# Side-chain replacements in a minibinder against a DinB family protein

The target is a DinB family protein from Brevibacillus agri, or possibly one domain of it. Its binding site is almost entirely helical, with both nonpolar and charged side chains. The binder has 92 residues. Every structure and outcome described here is computed, not measured.

Target sequence: MLGHLCDSAINNLARFVRAQTEQPYALIPYQQDEWVKAQAYQARPAFEIVQLWSSLNRSVVAVMAAMPPAACEHACILADGTTVSLRWLMEDYVAHMGHHLGQLSGSLARARRLTSIPFGDALRAQK

Starting binder sequence: SDDAFFIMLRMMKRFGYDVDEFEAIFEELNGLNKEEAKQKLEAIFEAAKEDGIDMDMLFSLLMILVEFVPDPKLKEYLQKFIEDYKKEEEQQ

Folding the sequences together gives this model.
């Protein structure tokens, strides 16, 4: 999973940069399993892959923050032929991560409630 | 701190995704000693397994979150614990 997140960041960073000057920009899809294999993530320490993820997304944030407003409206052509704006493409990248966190966050809130109550919450509940 | 990960969490929240639990987990871990933090993570992993959550996704996101823990001894301890838990899970 962590390696897939790095590859998503690599490919989307490239898209956000290229779509500023290529109009319309035809999105270049990538093969996720081939990328993970070529990157050899399973042979690398997890902390190294986390640092890679962090650095890539720091760059993504910097590119988004510096983007001229006019570039946000550039046309991007998805693999299925659908046309969207570069703004939409950037928002979709953030939303994909937000979807993953949202799925986990809801279940984690329930799990924490069920597993925390007998320990510290019993003392707090007496108040 | 306001690094790229937390800026992205705020952006996700603007799109209506509930990320408050991940922010809360981070704050709680930073306030806990090693044994308390370990116990909380164990409880989260076991409850997540019962709910059928994608454990590979959970391990990945927690490893990312733990990278931003300021105490280097706690960070190293939690990274090791998550890795060991993940290894044991994969061998079942």
């Amino acid at each position: 999973m962590l390696g897939h997140l790095c590859d998503s960041a690599i490919n989307n960073l490239a898209r956000f940069v290229r779509a500023q000057t290529e109009q319309p920009y035809a999105l270049i899809p990538y093969q996720q399993d081939e990328w993970v294999k070529a990157q050899a993530y399973q042979a690398r320490p997890a902390f190294e892959i986390v640092q890679l993820w962090s650095s890539l997304n720091r760059s993504v944030v910097a590119v988004m923050a510096a983007m001229p407003p006019a570039a946000c409206e550039h046309a991007c052509i998805l693999a299925d032929g659908t046309t969207v704006s570069l703004r939409w493409l950037m928002e979709d990248y953030v939303a994909h991560m937000g979807h993953h966190l949202g799925q986990l966050s809801g279940s984690l809130a329930r799990a924490r409630r069920l597993t925390s109550i007998p320990f510290g919450d019993a003392l707090r509940a007496q108040k | 701190s306001d690094d790229a990960f937390f800026i992205m969490l705020r952006m996700m929240k603007r799109f209506g995704y509930d990320v408050d639990e991940f922010e809360a987990i981070f704050e709680e871990l930073n306030g806990l000693n090693k044994e308390e933090a370990k116990q909380k993570l164990e409880a989260i992993f076991e409850a997540a397994k019962e709910d059928g959550i994608d454990m590979d996704m959970l391990f990945s996101l927690l490893m990312i979150l733990v990278e931003f823990v300021p105490d280097p001894k706690l960070k190293e301890y939690l990274q090791k614990f998550i890795e060991d838990y993940k290894k044991e899970e994969e061998q079942q």

Each mutant carries one replacement in the binder and is compared with the template, the best design up to that point.

## 1. Valine in place of Ile53

Ile53, in a binder loop, rests against target Leu104. Owing to valine here, the complex is predicted to weaken greatly. No reliable pose emerges, and the loss of one carbon does not readily explain so large an effect. The starting design remains the template.

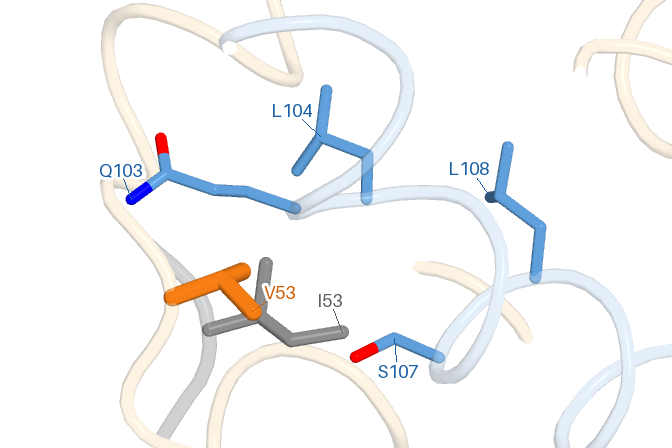
Valine in place of Ile53 near target Leu104 and Ser107, with the old side chain gray, the new one orange and target residues blue. Each close-up shows one of several predicted models, with close polar atoms joined by dashes; the discussion ignores those that don't recur across predictions.

## 2. Serine in place of Asp56

Asp56, in binder helix 4, lies against target Met1. As far as predicted binding goes, serine is strongly detrimental. The binder finds no dependable placement, perhaps because the carboxylate suits the target's amino terminus. Aspartate stays.

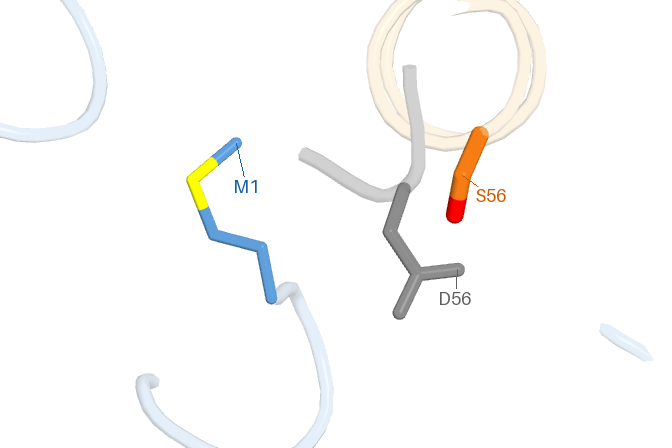
Serine in place of Asp56 beside target Met1.

## 3. Valine in place of Ala43

Ala43, in helix 3, only grazes target Thr115. With valine, modelled binding improves relative to the template. The new side chain meets target Ala111, Leu114 and Thr115, probably filling space that alanine leaves empty. This mutant becomes the template.

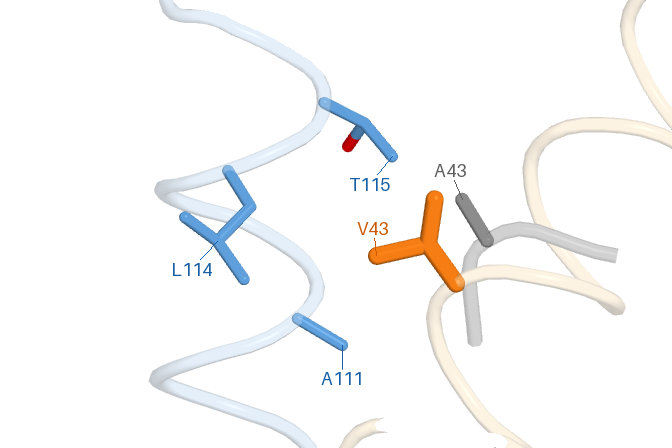
Valine in place of Ala43 with target Ala111, Leu114 and Thr115.

## 4. Lysine in place of Ala24

Ala24, in helix 2, touches target Arg112. Owing to lysine, the complex is expected to weaken. The contact persists, but a positive charge now sits near the arginine and presumably repels it. Alanine is retained.

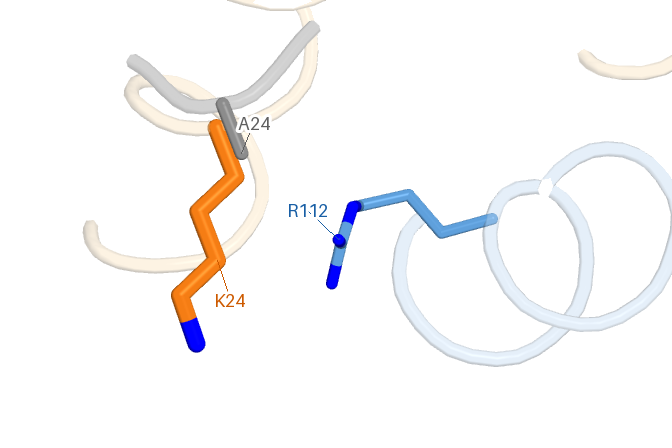
Lysine in place of Ala24 beside target Arg112.

## 5. Phenylalanine in place of Tyr17

Tyr17, in the loop after helix 1, covers target Ala95, Gly98 and His99. For predicted binding, phenylalanine is highly detrimental. The binder shifts, and the ring lies against target Leu101, Leu104, Ser105 and Leu108, while binder Ala4 and Phe5 lose contacts. The hydroxyl may favor the original placement, although no hydrogen bond is seen to account for this. Tyrosine stays.

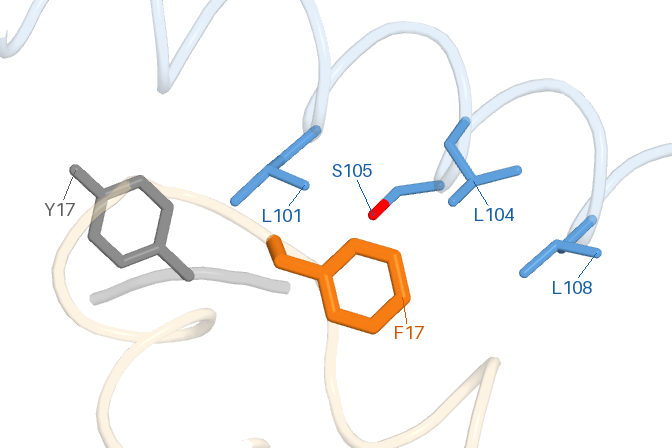
Phenylalanine in place of Tyr17 with target Leu101, Leu104, Ser105 and Leu108, the old binder overlaid on the mutant's pose.

## 6. Alanine in place of Ile25

Ile25, in helix 2, presses against target Leu108 and Arg112. With alanine, computed binding deteriorates sharply. No trustworthy pose is found, plausibly because a methyl group is too short to cover these side chains. The template is unchanged.

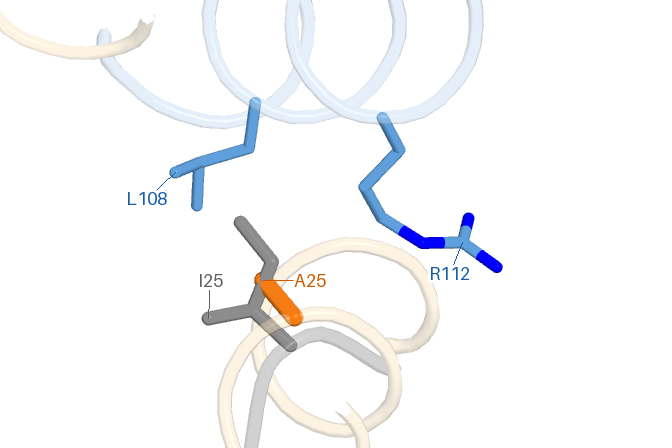
Alanine in place of Ile25 near target Leu108 and Arg112.

## 7. Valine in place of Ala47

Ala47, in helix 3, forms a backbone hydrogen bond with target Arg110. Owing to valine, the complex is predicted to strengthen. Its branched side chain fits against target Ser107, Arg110 and Ala111, and this packing seems worth more than the hydrogen bond. The new template carries both Val43 and Val47.

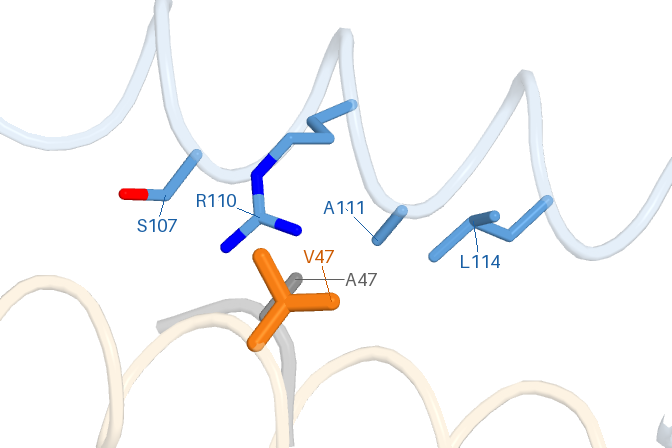
Valine in place of Ala47 with target Ser107, Arg110, Ala111 and Leu114.

## 8. Tyrosine in place of Lys40

Lys40, in helix 3, touches target Thr115 and hydrogen-bonds to it. As far as modelled binding goes, tyrosine is detrimental. The ring keeps the contact but not the bond, which a flexible lysine may be better able to make. Binder Val47 also leaves target Ser107. Lysine is retained.

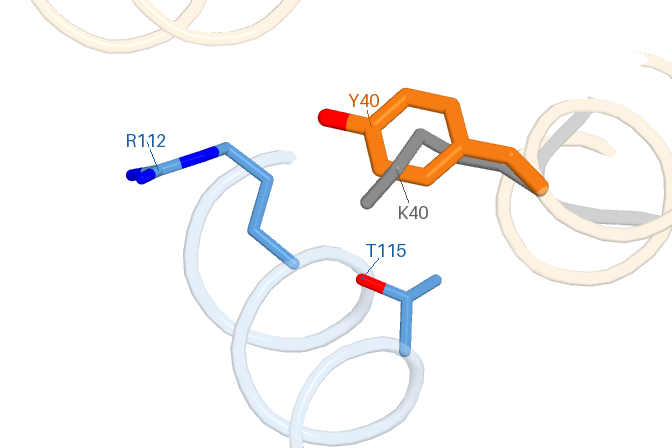
Tyrosine in place of Lys40 near target Arg112 and Thr115.

## 9. Leucine in place of Asp51

Asp51, in helix 3, hydrogen-bonds to target Ser107 and forms a salt bridge with target Arg110. With leucine, predicted binding deteriorates severely. The pose becomes uncertain, probably because a hydrocarbon side chain can make neither polar interaction. The replacement is discarded.

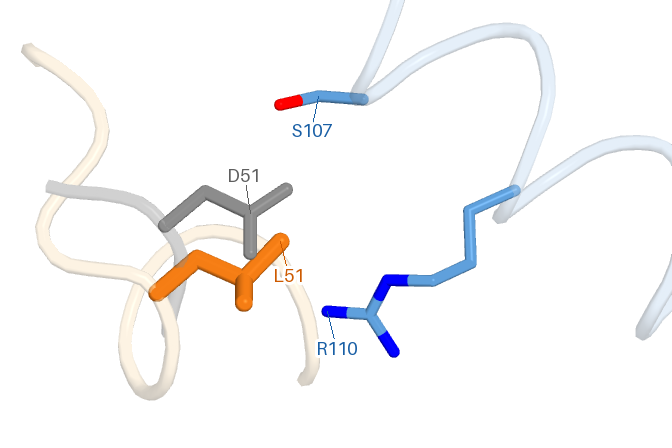
Leucine in place of Asp51 near target Ser107 and Arg110, the mutant overlaid on the template's pose.

## 10. Tryptophan in place of Glu28

Glu28, in helix 2, lies along target Arg112 and forms a salt bridge with it. Owing to tryptophan, the modelled complex weakens considerably. The indole touches target Arg112 and Thr115, but this apparently cannot make up for the charge pair. Binder Asp18 also loses its hydrogen bond to target Ser105. Glutamate stays.

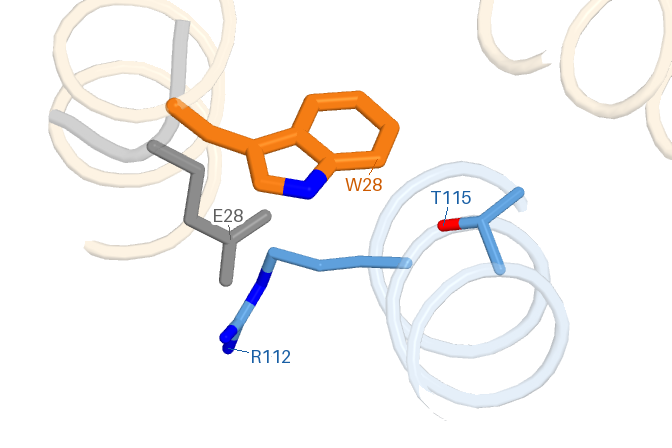
Tryptophan in place of Glu28 with target Arg112 and Thr115.

## 11. Phenylalanine in place of Glu21

Glu21, in helix 2, also pairs with target Arg112, and it touches target Leu108 and Ala109. For expected binding, phenylalanine is very detrimental. No credible pose results, and the missing negative charge is a likely cause, possibly along with the ring's bulk. The template stands.

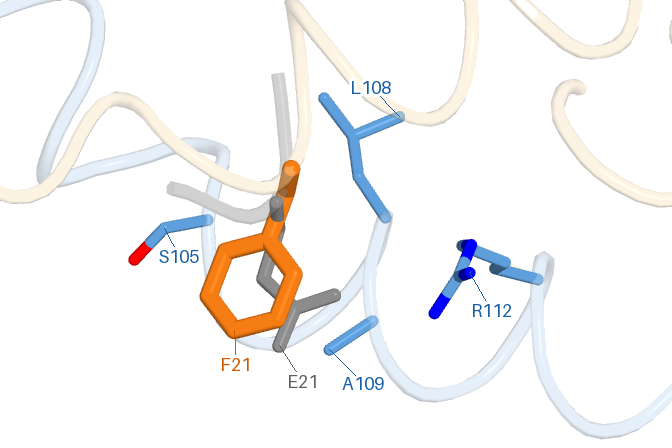
Phenylalanine in place of Glu21 near target Ser105, Leu108, Ala109 and Arg112.

## 12. Glutamine in place of Phe15

Phe15, in helix 1, leans on target Glu91 and Val94. With glutamine, predicted binding improves. The amide hydrogen-bonds to the backbone of target Glu91, while binder Met11 gains contact with target Met64, and binder Met12 with target Val94. A polar group probably suits this acidic neighborhood better than a ring does. Gln15 joins the two valines in the template.

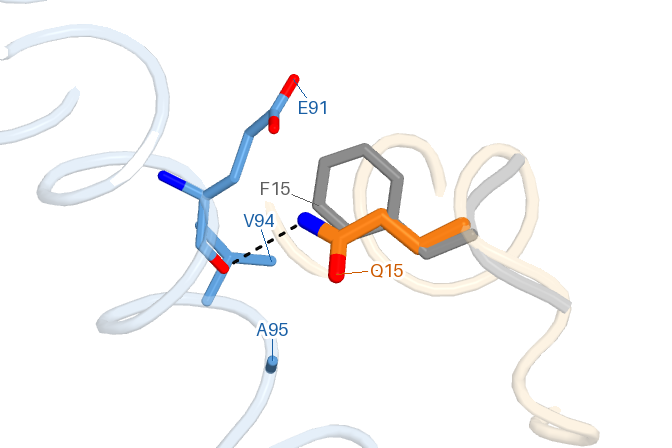
Glutamine in place of Phe15 with target Glu91, Val94 and Ala95.

## 13. Tyrosine in place of Glu28

Glu28 still forms its salt bridge with target Arg112. Owing to tyrosine, the complex is predicted to weaken. The new residue touches target Thr115 and hydrogen-bonds to its side chain and backbone, but binder Ile25 loses target Arg112. As with tryptophan, the new contacts seem a poor exchange for the salt bridge. Glutamate is kept.

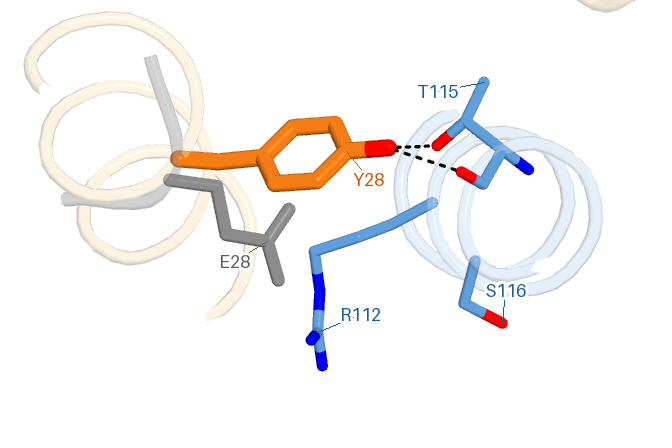
Tyrosine in place of Glu28 near target Arg112, Thr115 and Ser116.

## 14. Glycine in place of Ile25

Ile25 continues to cover target Leu108 and Arg112. As far as computed binding goes, glycine is detrimental. It makes no lasting contact, though binder Ile44 now reaches target Leu108. Like alanine, glycine probably leaves a gap, and its milder penalty may reflect the different template. Isoleucine stays.

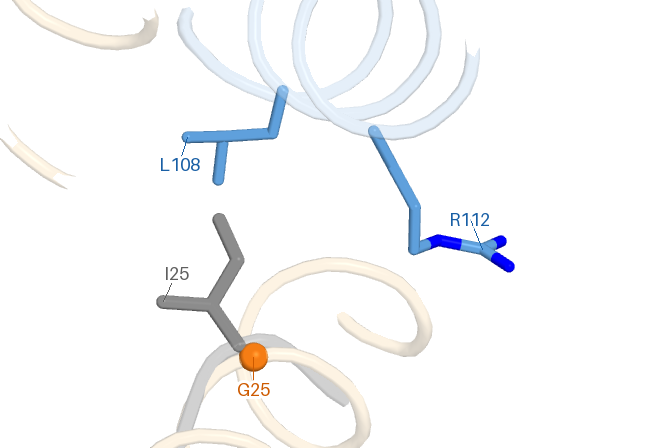
Glycine in place of Ile25 near target Leu108 and Arg112.

## 15. Alanine in place of Met12

Met12, in helix 1, spans target Val94, Met97, Gly98 and Leu101. With alanine, predicted binding persists essentially unchanged. Alanine merely brushes target Val94 and Gly98, but binder Met8 reaches target Met97 and binder Leu9 reaches target Leu101, which may compensate. The template keeps methionine.

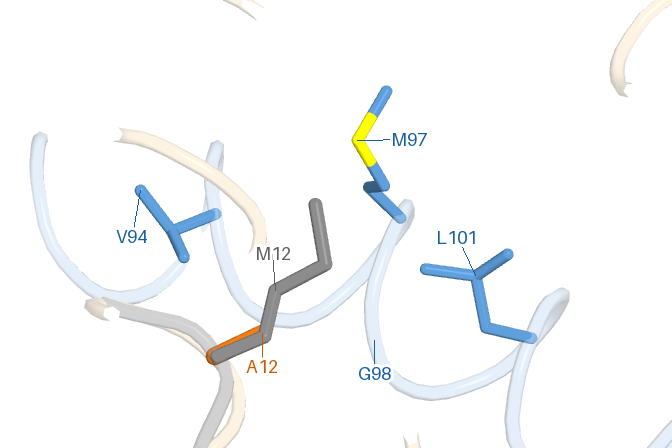
Alanine in place of Met12 with target Val94, Met97, Gly98 and Leu101.

## 16. Valine in place of Ile53

Ile53 still rests against target Leu104, now in a template with three replacements. With valine, the modelled complex stays about as strong as before. Valine preserves the contact. The contrast with the first mutant suggests that a better-anchored binder tolerates the shorter side chain, though no single earlier replacement can be credited. Isoleucine is retained.

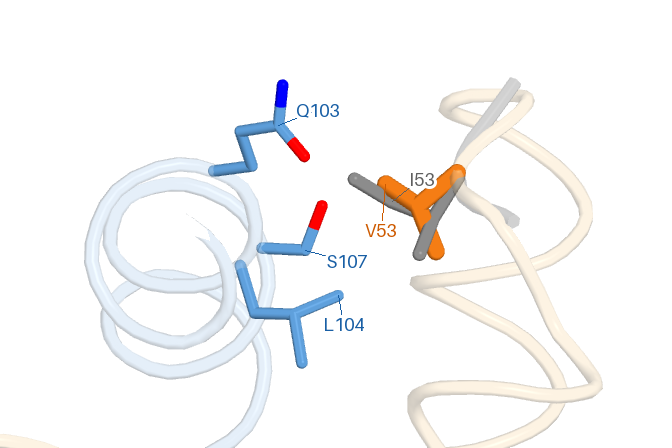
Valine in place of Ile53 with target Gln103, Leu104 and Ser107.

## 17. Isoleucine in place of Leu61

Leu61, in helix 4, contacts target Met97, His100 and Leu101. For predicted binding, isoleucine is roughly neutral. It keeps target Leu101 and trades the others for target Leu104, so this patch appears to accept either branching pattern. Leucine stays.

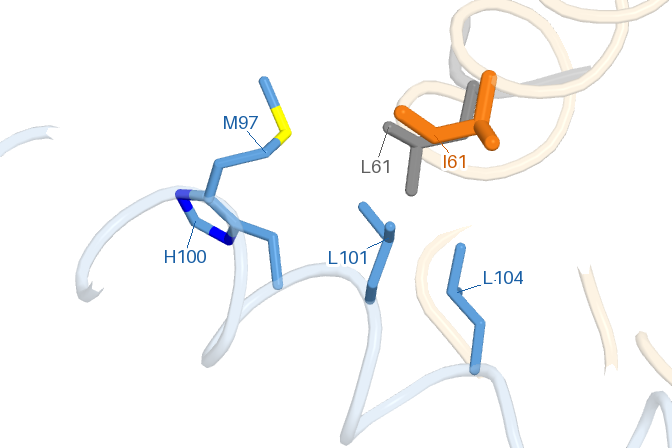
Isoleucine in place of Leu61 with target Met97, His100, Leu101 and Leu104.

## The final design

The best design is the twelfth mutant, with glutamine in place of Phe15 and valine in place of both Ala43 and Ala47. It is predicted to bind far better than the starting design, and its interface is modelled with confidence.

Final binder sequence: SDDAFFIMLRMMKRQGYDVDEFEAIFEELNGLNKEEAKQKLEVIFEVAKEDGIDMDMLFSLLMILVEFVPDPKLKEYLQKFIEDYKKEEEQQ

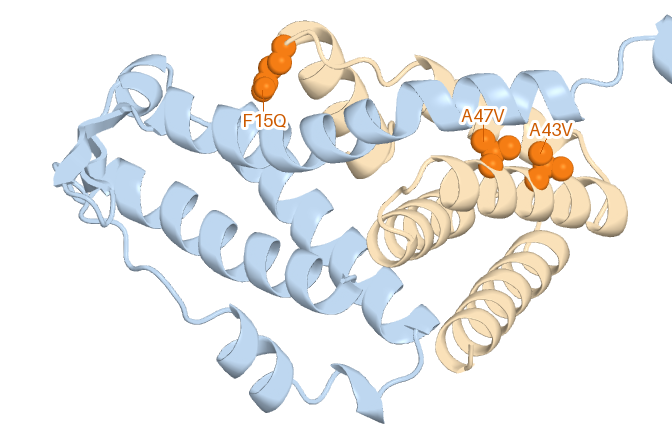
The final complex, with the target pale blue, the binder pale orange and the side chains that differ from the start as orange spheres.

## What the target wants from a binder

The predictions favor nonpolar packing along the target helix that bears Leu101, Leu104 and Leu108. Binder Phe22, Ile25, Ile53 and Leu61 supply much of it, and valines at binder positions 43 and 47 extend it toward target Ala111 and Leu114. Binder positions 12, 53 and 61 tolerate the nonpolar alternatives tried, at least in the final template.

Around this packing, the models prefer matched polar groups: binder Glu21 and Glu28 for target Arg112, and binder Asp51 for target Ser107 and Arg110. They also favor binder Gln15 at target Glu91, binder Lys40 at target Thr115, binder Asp56 at target Met1, and binder Tyr17 over target Gly98 and His99.

The predictions argue against exchanging the salt-bridging acids for aromatic or aliphatic side chains, placing a positive charge beside target Arg112, shrinking binder Ile25, or removing the hydroxyl of binder Tyr17.